The binder, an antibody Fv, covered a helical surface of a DUF2524 domain-containing protein from Bacillaceae, where acidic side chains lay alongside arginine, tyrosine, isoleucine and glutamine. All structures and binding outcomes here were computed, not measured.

Target sequence: MAERTHLEHFLEKAETTLEEAQKTFDDSQRVQEGDYGEYIQAQRNLQELNDELGTLMHAATPEQRDQLYRTQIQVNQLQNHFILKR

Starting Fv: VH: QVQLVQSGAEVKKPGASVKVSCKASGYTFTDYYIHWVRQAPGQGLEWMGYINAKFGYTKYNEKFKGKATMTSDTSASTAYMELSSLRSDDTAVYYCAREGFDKTYLLDYWGQGTTVTVSS VL: DIVMTQSPSTLSASVGDRVTITCKASQSIRSSLAWYQQKPGKAPKLLISDASSLESGVPSRFSGSGSGTEFTLTISSLQPDDFATYFCQQHRGFRTTFGQGTKLEIK

Backbone model:
């Protein structure tokens, strides 16, 4: 099972990364806004979260899995937006 | 089209049990949480708990622990809520609702409700 | 539990009026507030999430604002279809709670 302190740190990092990536995506949808480098970096950050989720899920208790699964859903949805560019 | 279709109205005597069903369609059932919310006559909405359809993990409002039991059948795309030891103050409309993807604990689609009436 | 308090409990208004419904949280919920519309005999319908994000298909006369502990739902020009009961919901944590409701009636 995932260590509790490690899980808490990951969930905090995920929240921050998702907020920043969402902002980057929203900016990319406006005329005159959006940075190609920031867009690509946000996609990489999301992929790193997704990879870490896979590792944490492997060792998770049922309660930890419930927390991680919600995060996984959010990451996957935002990744889809970046891929579809809309 | 996302739909949640609940079982029909029930009239029960005190002490009985009732099992309400919530059949999902139009989406991948195991990718979403199902919540149960009750509304007593003339009253507001009260959250009862949720079930993770993929793993069967449940979380309950403490008020309903021991009263409500939430289960799911993934092969039937159906969530269930059983209420035990019914009392007259369990009379209410019981809704199932789906938690959407983009915001946690946000209930984007609701079943039509199941009226449970408990009277002696 | 985070207590959600709506005001007023009942609001009478005419078609074309601008109406405002207030929802207060007993502690900060940041922007994690949703608004639902419920007509008699029907399930609630999600109108607004995250305090101000309008759900798809919801008329633009509906708007939401606020953060922290105080939130408002505004209908800029009331239509006949808008007479209903409105609920706020904090969706900050798993222990989600609803306001007691505001019944919007025709004057």
């Amino acid at each position: 099972m995932a260590e509790r302190t490690h899980l808490e740190h990951f969930l905090e990092k995920a929240e921050t990364t998702l907020e920043e990536a969402q902002k980057t995506f929203d900016d990319s949808q406006r005329v005159q806004e959006g940075d190609y480098g920031e867009y690509i970096q946000a996609q990489r950050n999301l992929q790193e979260l997704n990879d870490e989720l896979g590792t944490l899920m492997h060792a998770a208790t049922p309660e930890q899995r419930d927390q991680l699964y919600r995060t996984q859903i959010q990451v996957n949805q935002l990744q889809n937006h970046f891929i579809l560019k809309r | 089209q996302v739909q949640l279709v609940q079982s029909g109205a029930e009239v029960k005597k005190p002490g009985a049990s009732v099992k309400v069903s919530c059949k999902a369609s139009g989406y991948t059932f195991t990718d979403y949480y199902i919540h149960w919310v009750r509304q007593a006559p003339g009253q507001g909405l009260e959250w009862m708990g949720y079930i993770n359809a993929k793993f069967g993990y449940t979380k309950y409002n403490e008020k309903f622990k021991g009263k409500a039991t939430m289960t799911s059948d993934t092969s039937a795309s159906t969530a269930y809520m059983e209420l035990s030891s019914l009392r007259s103050d369990d009379t209410a409309v019981y809704y199932c609702a789906r938690e959407g993807f983009d915001k946690t604990y946000l209930l984007d689609y609701w079943g039509q409700g199941t009226t449970v009436t408990v009277s002696s | 539990d985070i207590v959600m308090t709506q005001s007023p409990s009942t609001l009478s208004a005419s078609v074309g009026d601008r109406v405002t419904i207030t929802c207060k949280a007993s502690q900060s919920i940041r922007s994690s507030l949703a608004w639902y519309q419920q007509k008699p005999g029907k399930a609630p319908k999600l109108l607004i999430s995250d305090a101000s994000s309008l759900e798809s298909g919801v008329p633009s006369r509906f708007s939401g604002s606020g953060s922290g502990t105080e939130f408002t739902l505004t209908i800029s020009s009331l239509q006949p279809d808008d007479f209903a009961t409105y609920f706020c919901q904090q969706h900050r944590g798993f222990r989600t709670t609803f306001g007691q409701g505001t019944k919007l009636e025709i004057k």

Binder residues carry H: or L: for the heavy or light chain, and target residues have no prefix. Numbering is sequential along each chain rather than by an antibody scheme.

At the start, H:Y33 and H:Y50 hydrogen-bonded to D66, H:E99 formed a salt bridge with R70, and other heavy-chain loop residues covered the surface from P62 to Q77. Each candidate was made from, and compared with, the reference, meaning the best design so far.

## Candidate 1

With H:F55D in CDR-H2, the Fv was predicted to bind more weakly. The phenylalanine had rested against R65 and Y69, and the variant could not be placed reliably. Aspartate probably lacked the broad nonpolar face that suited those side chains.

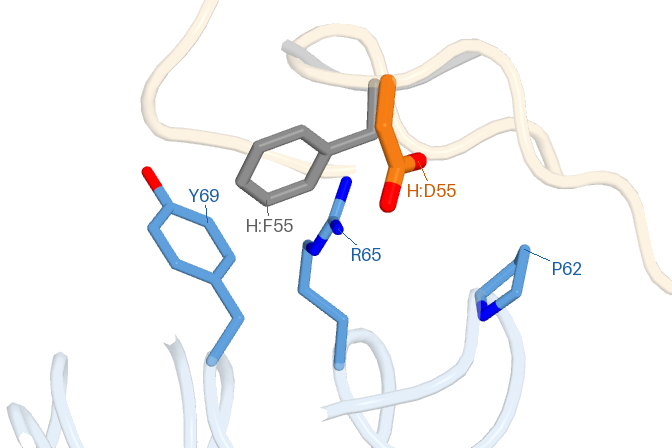
H:F55D is laid onto the reference pose near P62, R65 and Y69, with the old side chain gray, the new one orange and target residues blue. Throughout, dashed lines are the polar contacts of just the one model drawn; the discussion ignores those that don't recur across predictions.

## Candidate 2

H:F101Y/L:H91T, in the two CDR3 loops, gave much higher predicted affinity and became the reference. H:Y101 kept the ring contacts with I73 and Q77, while neither residue at L:91 held a steady target contact.

Elsewhere, H:T104 gained a hydrogen bond to R70 as H:Y50 lost its own and settled against D66. The H:K59 salt bridge to E63 and the H:Y105 packing against R70 disappeared. Neither edit could be credited alone.

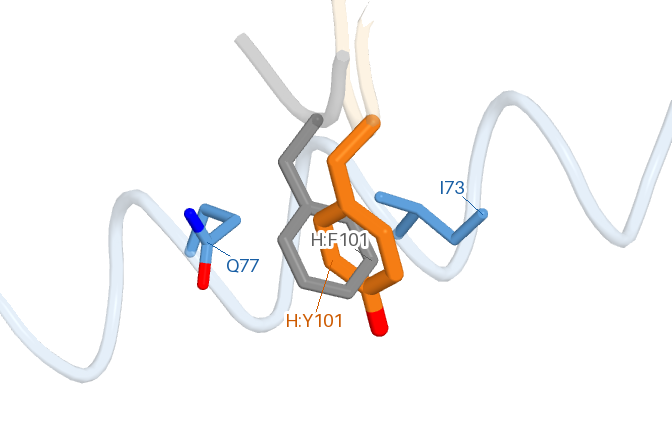
H:F101Y is shown with I73 and Q77.

## Candidate 3

Predicted affinity was far lower for H:D102E/L:R92Y. In CDR-H3, H:D102 had lain against Q77, and in CDR-L3, L:R92 had formed a salt bridge with E15. No dependable pose emerged, so the lost charge pair and the longer acid both remained possible causes.

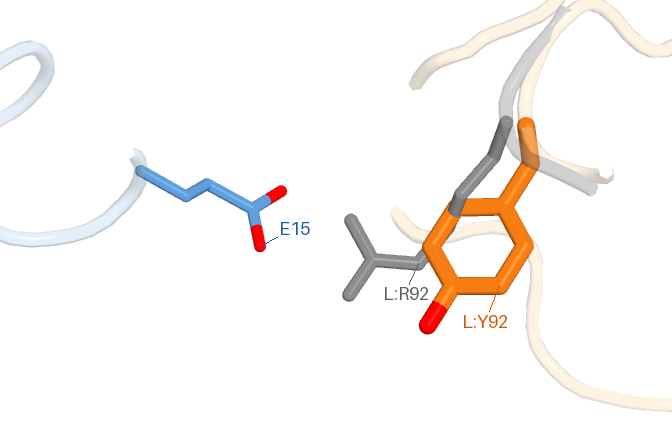
L:R92Y is overlaid on the reference pose beside E15.

## Candidate 4

The CDR-H2 variant H:K54Y was predicted to bind much more weakly. Lysine had leaned on Y69, and the variant's placement was uncertain. A flexible chain may have fitted beside that ring better than a rigid, bulky tyrosine.

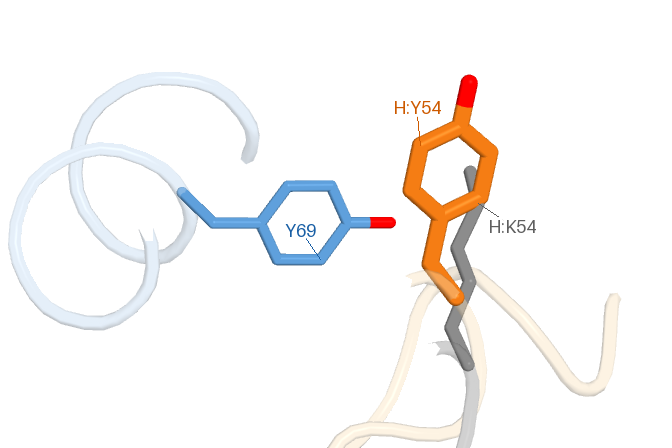
H:K54Y appears next to Y69.

## Candidate 5

H:Y50D, also in CDR-H2, lowered predicted affinity sharply. Tyrosine had hydrogen-bonded to D66 and packed against both D66 and R70. Aspartate made a salt bridge with R70 but put negative charge close to D66. The pose shifted, and despite some new contacts, H:Y33 lost its hold on D66. Repulsion and lost packing probably outweighed the new bridge.

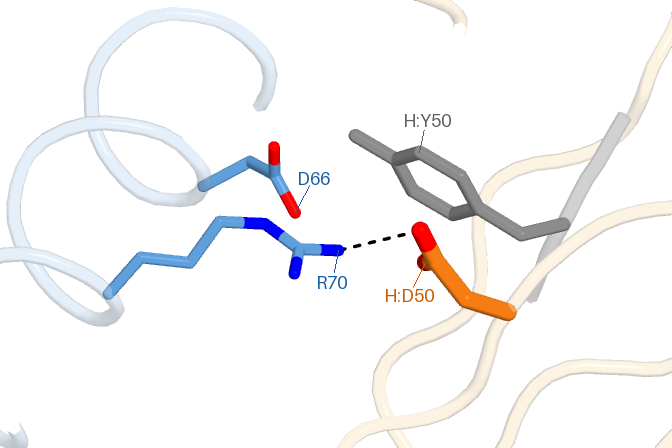
H:Y50D is drawn with D66 and R70.

## Candidate 6

The Fv carrying H:D102G in CDR-H3 was predicted to bind more tightly. Aspartate's packing against Q77 gave way to a backbone hydrogen bond between glycine and Q74. Without a side chain, the loop could plausibly bend or approach the helix more freely. The edit joined H:F101Y/L:H91T in the reference.

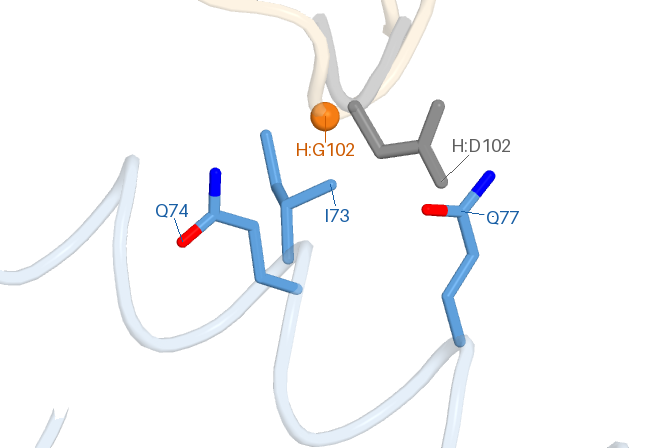
H:D102G is shown alongside I73, Q74 and Q77.

## Candidate 7

Together, H:Y57R/H:G102I left predicted affinity far lower. H:Y57 in CDR-H2 had covered P62, E63 and D66, while the H:G102 backbone had bonded to Q74. The variant had no trustworthy pose. Removing the ring, crowding CDR-H3 or both could have been responsible.

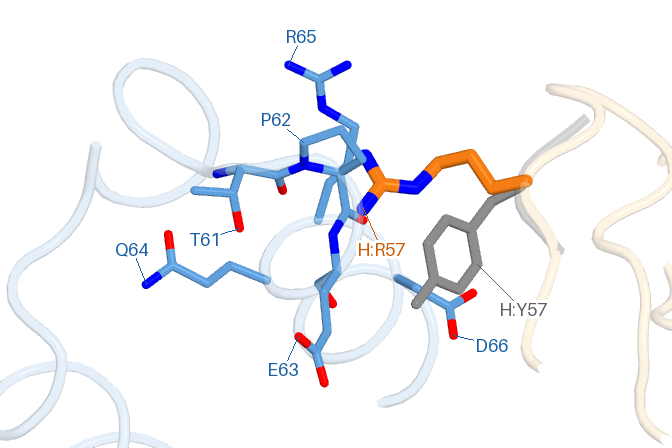
H:Y57R is superimposed on the reference pose by T61, P62, E63, Q64, R65 and D66.

## Candidate 8

Weaker binding was predicted for the CDR-H2 pair H:K54Y/H:T58G. Tyrosine only grazed Y69, where lysine had packed, and H:58 had no stable target contact before or after. The drop was smaller than for H:K54Y alone, but the reference had changed, so this did not show that glycine compensated.

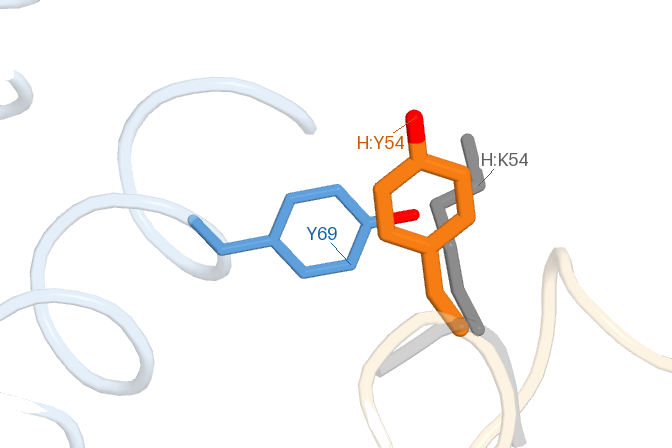
H:K54Y is pictured beside Y69.

## Candidate 9

H:G102L was predicted to make the Fv bind far more weakly. Leucine merely brushed Q22 and Q74, and the backbone bond to Q74 was gone. Hydrogen bonds appeared from H:T30, H:Y33 and H:Y50, but H:Y101 left I73, H:T104 lost its bond to R70, and L:R30 lost a salt bridge with E15. Bulk here seemed to disturb the surrounding loop.

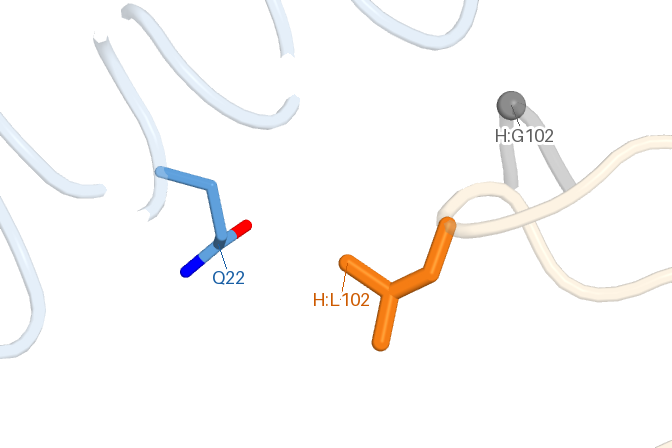
H:G102L is shown near Q22, with the old binder laid onto the new pose.

## Candidate 10

On its own, H:Y57R gave much lower predicted affinity. The ring had spanned P62, E63 and D66, and no convincing pose was found with arginine. Although two of those neighbors were acidic, a flat surface apparently mattered more than a complementary charge.

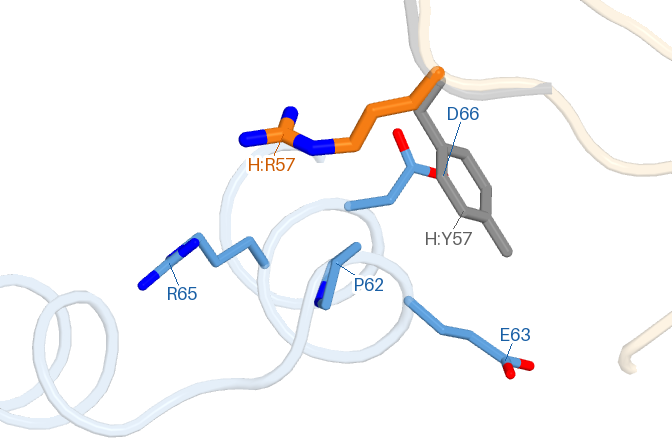
H:Y57R appears with P62, E63, R65 and D66.

## Candidate 11

Predicted affinity fell steeply with H:F55E/H:Y101N. H:F55 had contacted Y69, while H:Y101 had lain on I73 and Q77 and bonded to Q77 through its backbone. The variant could not be positioned with confidence. Swapping both rings for smaller polar groups probably cost packing, though their shares were unresolved.

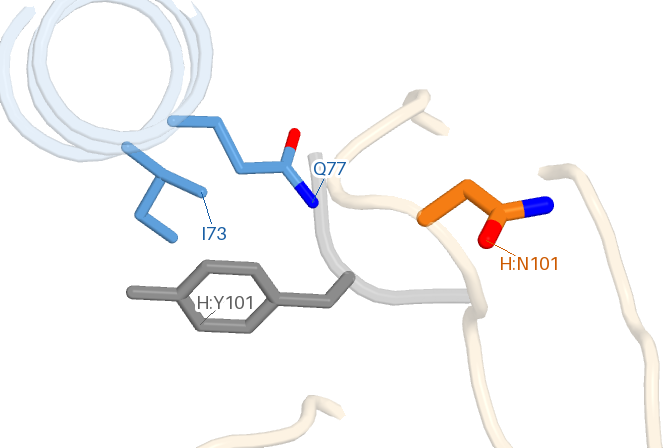
H:Y101N is laid onto the reference pose beside I73 and Q77.

## Candidate 12

The CDR-H1 variant H:Y33F was predicted to bind more weakly. Phenylalanine stayed against Y69 and R70 but lost both the hydrogen bond and the packing with D66. Since only a hydroxyl was removed, its bond to the carboxylate likely contributed.

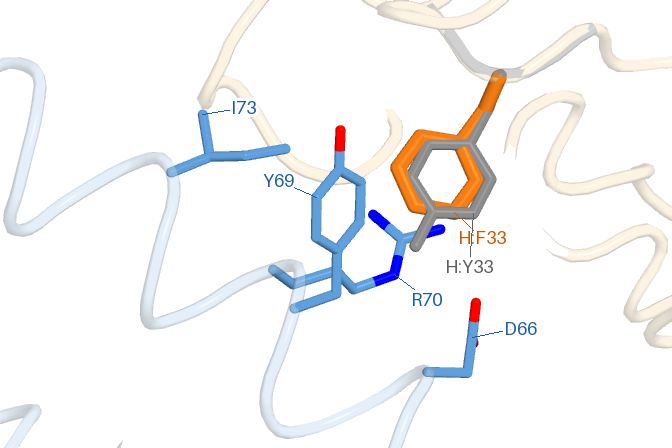
H:Y33F is drawn among D66, Y69, R70 and I73.

## Candidate 13

For H:H35I/H:Y50D, predicted affinity was far lower. Isoleucine lost the faint contact that H:H35 in CDR-H1 had made with R70. H:D50 again traded tyrosine's packing and hydrogen bond for a salt bridge to R70 and a like charge near D66. In the shifted pose, H:K59 paired with D66, but H:Y33 lost its bond there and H:K54 left Y69. The resemblance to candidate 5 suggested that H:Y50D could account for much of the loss.

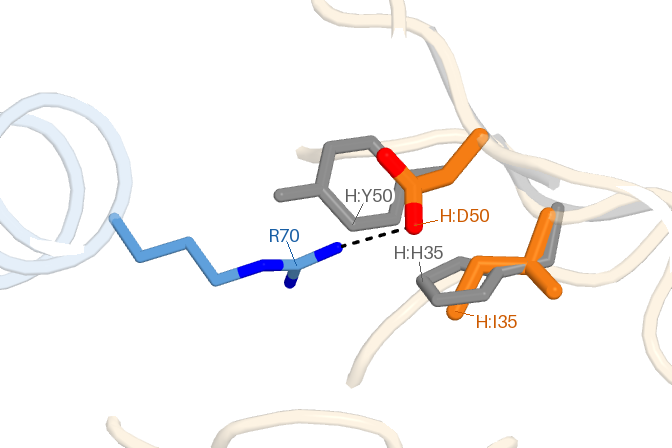
H:H35I/H:Y50D is shown near R70, with the old binder overlaid on the new pose.

## Candidate 14

With H:Y105F/L:R92Y, the Fv was expected to bind more weakly. Either ring at H:105 in CDR-H3 only skimmed R70, whereas L:Y92 lost the E15 salt bridge and found no lasting replacement. The missing charge was the likelier cause, although it was not tested alone.

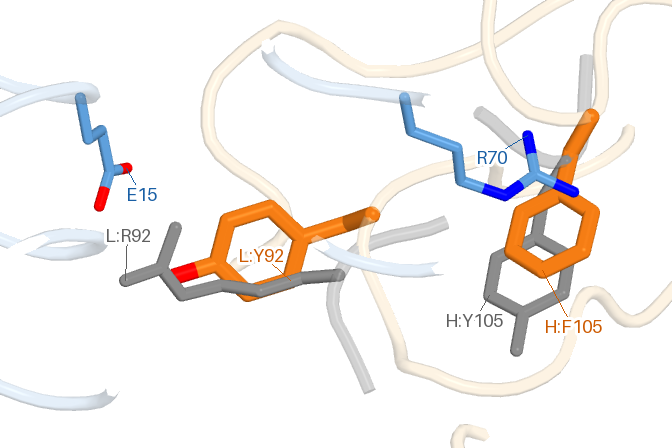
H:Y105F/L:R92Y is pictured with E15 and R70.

## Candidate 15

H:N52I in CDR-H2 brought a large drop in predicted affinity. Asparagine had only marginal contact with D66 and Y69, and the variant yielded no reliable pose. The contacts did not explain so large an effect, though a branched nonpolar residue might have distorted the loop.

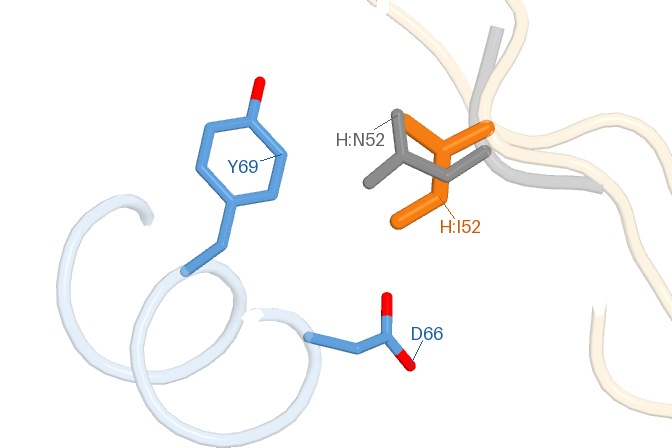
H:N52I is superimposed on the reference pose near D66 and Y69.

## Candidate 16

Predicted affinity was lower with H:K54E/H:Y101F. Glutamate hydrogen-bonded to Y69 in place of lysine's packing. Phenylalanine retained the contacts with I73 and Q77, including the backbone bond. The new hydrogen bond was evidently not enough, and the cost could have come from either edit.

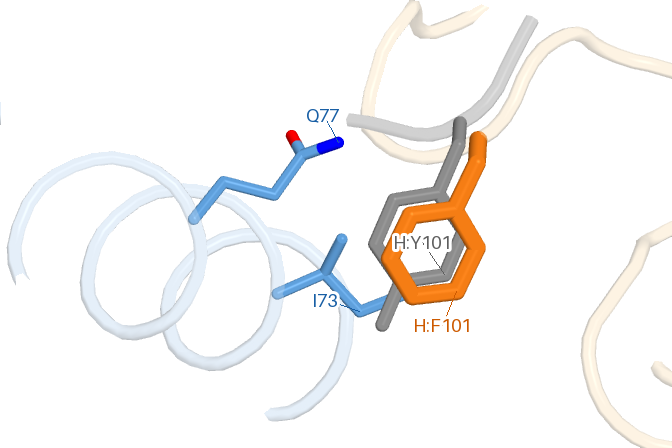
H:Y101F appears beside I73 and Q77.

## Candidate 17

The H:D31V/H:F55R variant was predicted to bind much more weakly. H:D31 in CDR-H1 had scarcely reached Y69, whereas H:F55 had rested on it. The new pose was uncertain. Loss of the ring was a plausible cause, as in candidate 1, but the valine could also have mattered.

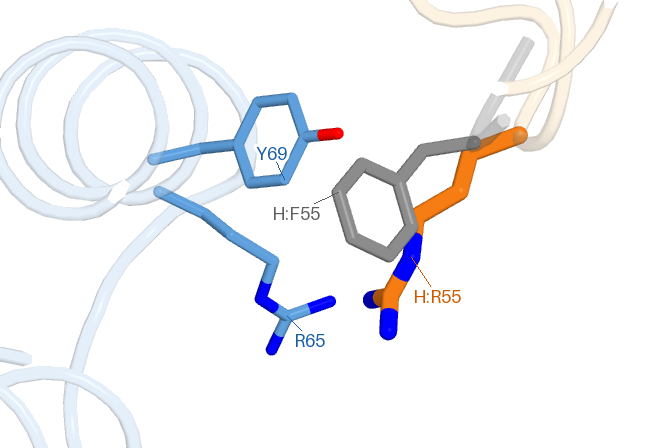
H:F55R is overlaid on the reference pose by R65 and Y69.

## The final design

The best design was candidate 6, carrying H:F101Y/H:D102G/L:H91T. It was predicted to bind far more tightly than the starting Fv, and its interface was modelled with moderate confidence.

Final Fv: VH: QVQLVQSGAEVKKPGASVKVSCKASGYTFTDYYIHWVRQAPGQGLEWMGYINAKFGYTKYNEKFKGKATMTSDTSASTAYMELSSLRSDDTAVYYCAREGYGKTYLLDYWGQGTTVTVSS VL: DIVMTQSPSTLSASVGDRVTITCKASQSIRSSLAWYQQKPGKAPKLLISDASSLESGVPSRFSGSGSGTEFTLTISSLQPDDFATYFCQQTRGFRTTFGQGTKLEIK

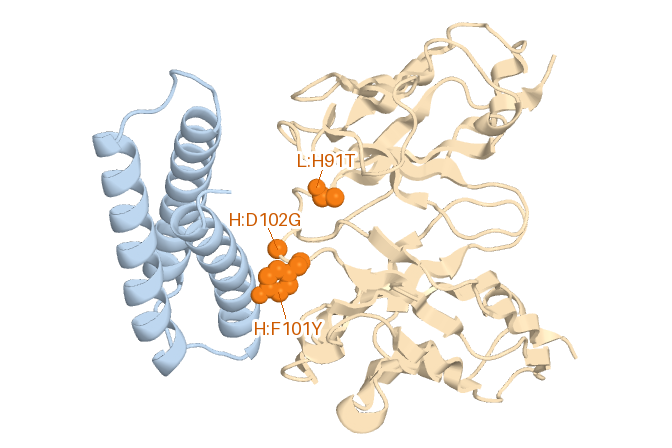
The whole final complex is shown with the target pale blue, the binder pale orange and the side chains that differ from the start as orange spheres.

## What this target wants

The predictions favored aromatic rings along the helical surface. Tyrosines at H:33 and H:50 combined packing against R70 with hydrogen bonds to D66. H:F55 covered Y69, H:Y57 covered P62, E63 and D66, and H:Y101, introduced together with L:T91, covered I73 and Q77.

Around those rings, the preferred design had glycine at H:102 for a backbone bond to Q74, lysine at H:54 against Y69, and asparagine at H:52. H:E99 and H:T104 gave R70 an acid and a hydrogen-bond partner, while arginines at L:30 and L:92 paired with E15.

The predictions argued against charged replacements for the CDR-H2 rings, including an acid at H:50, where reaching R70 also meant approaching D66. They also disfavored bulky aliphatic residues at H:102, tyrosine at H:54, isoleucine at H:52 and removal of the H:Y33 hydroxyl.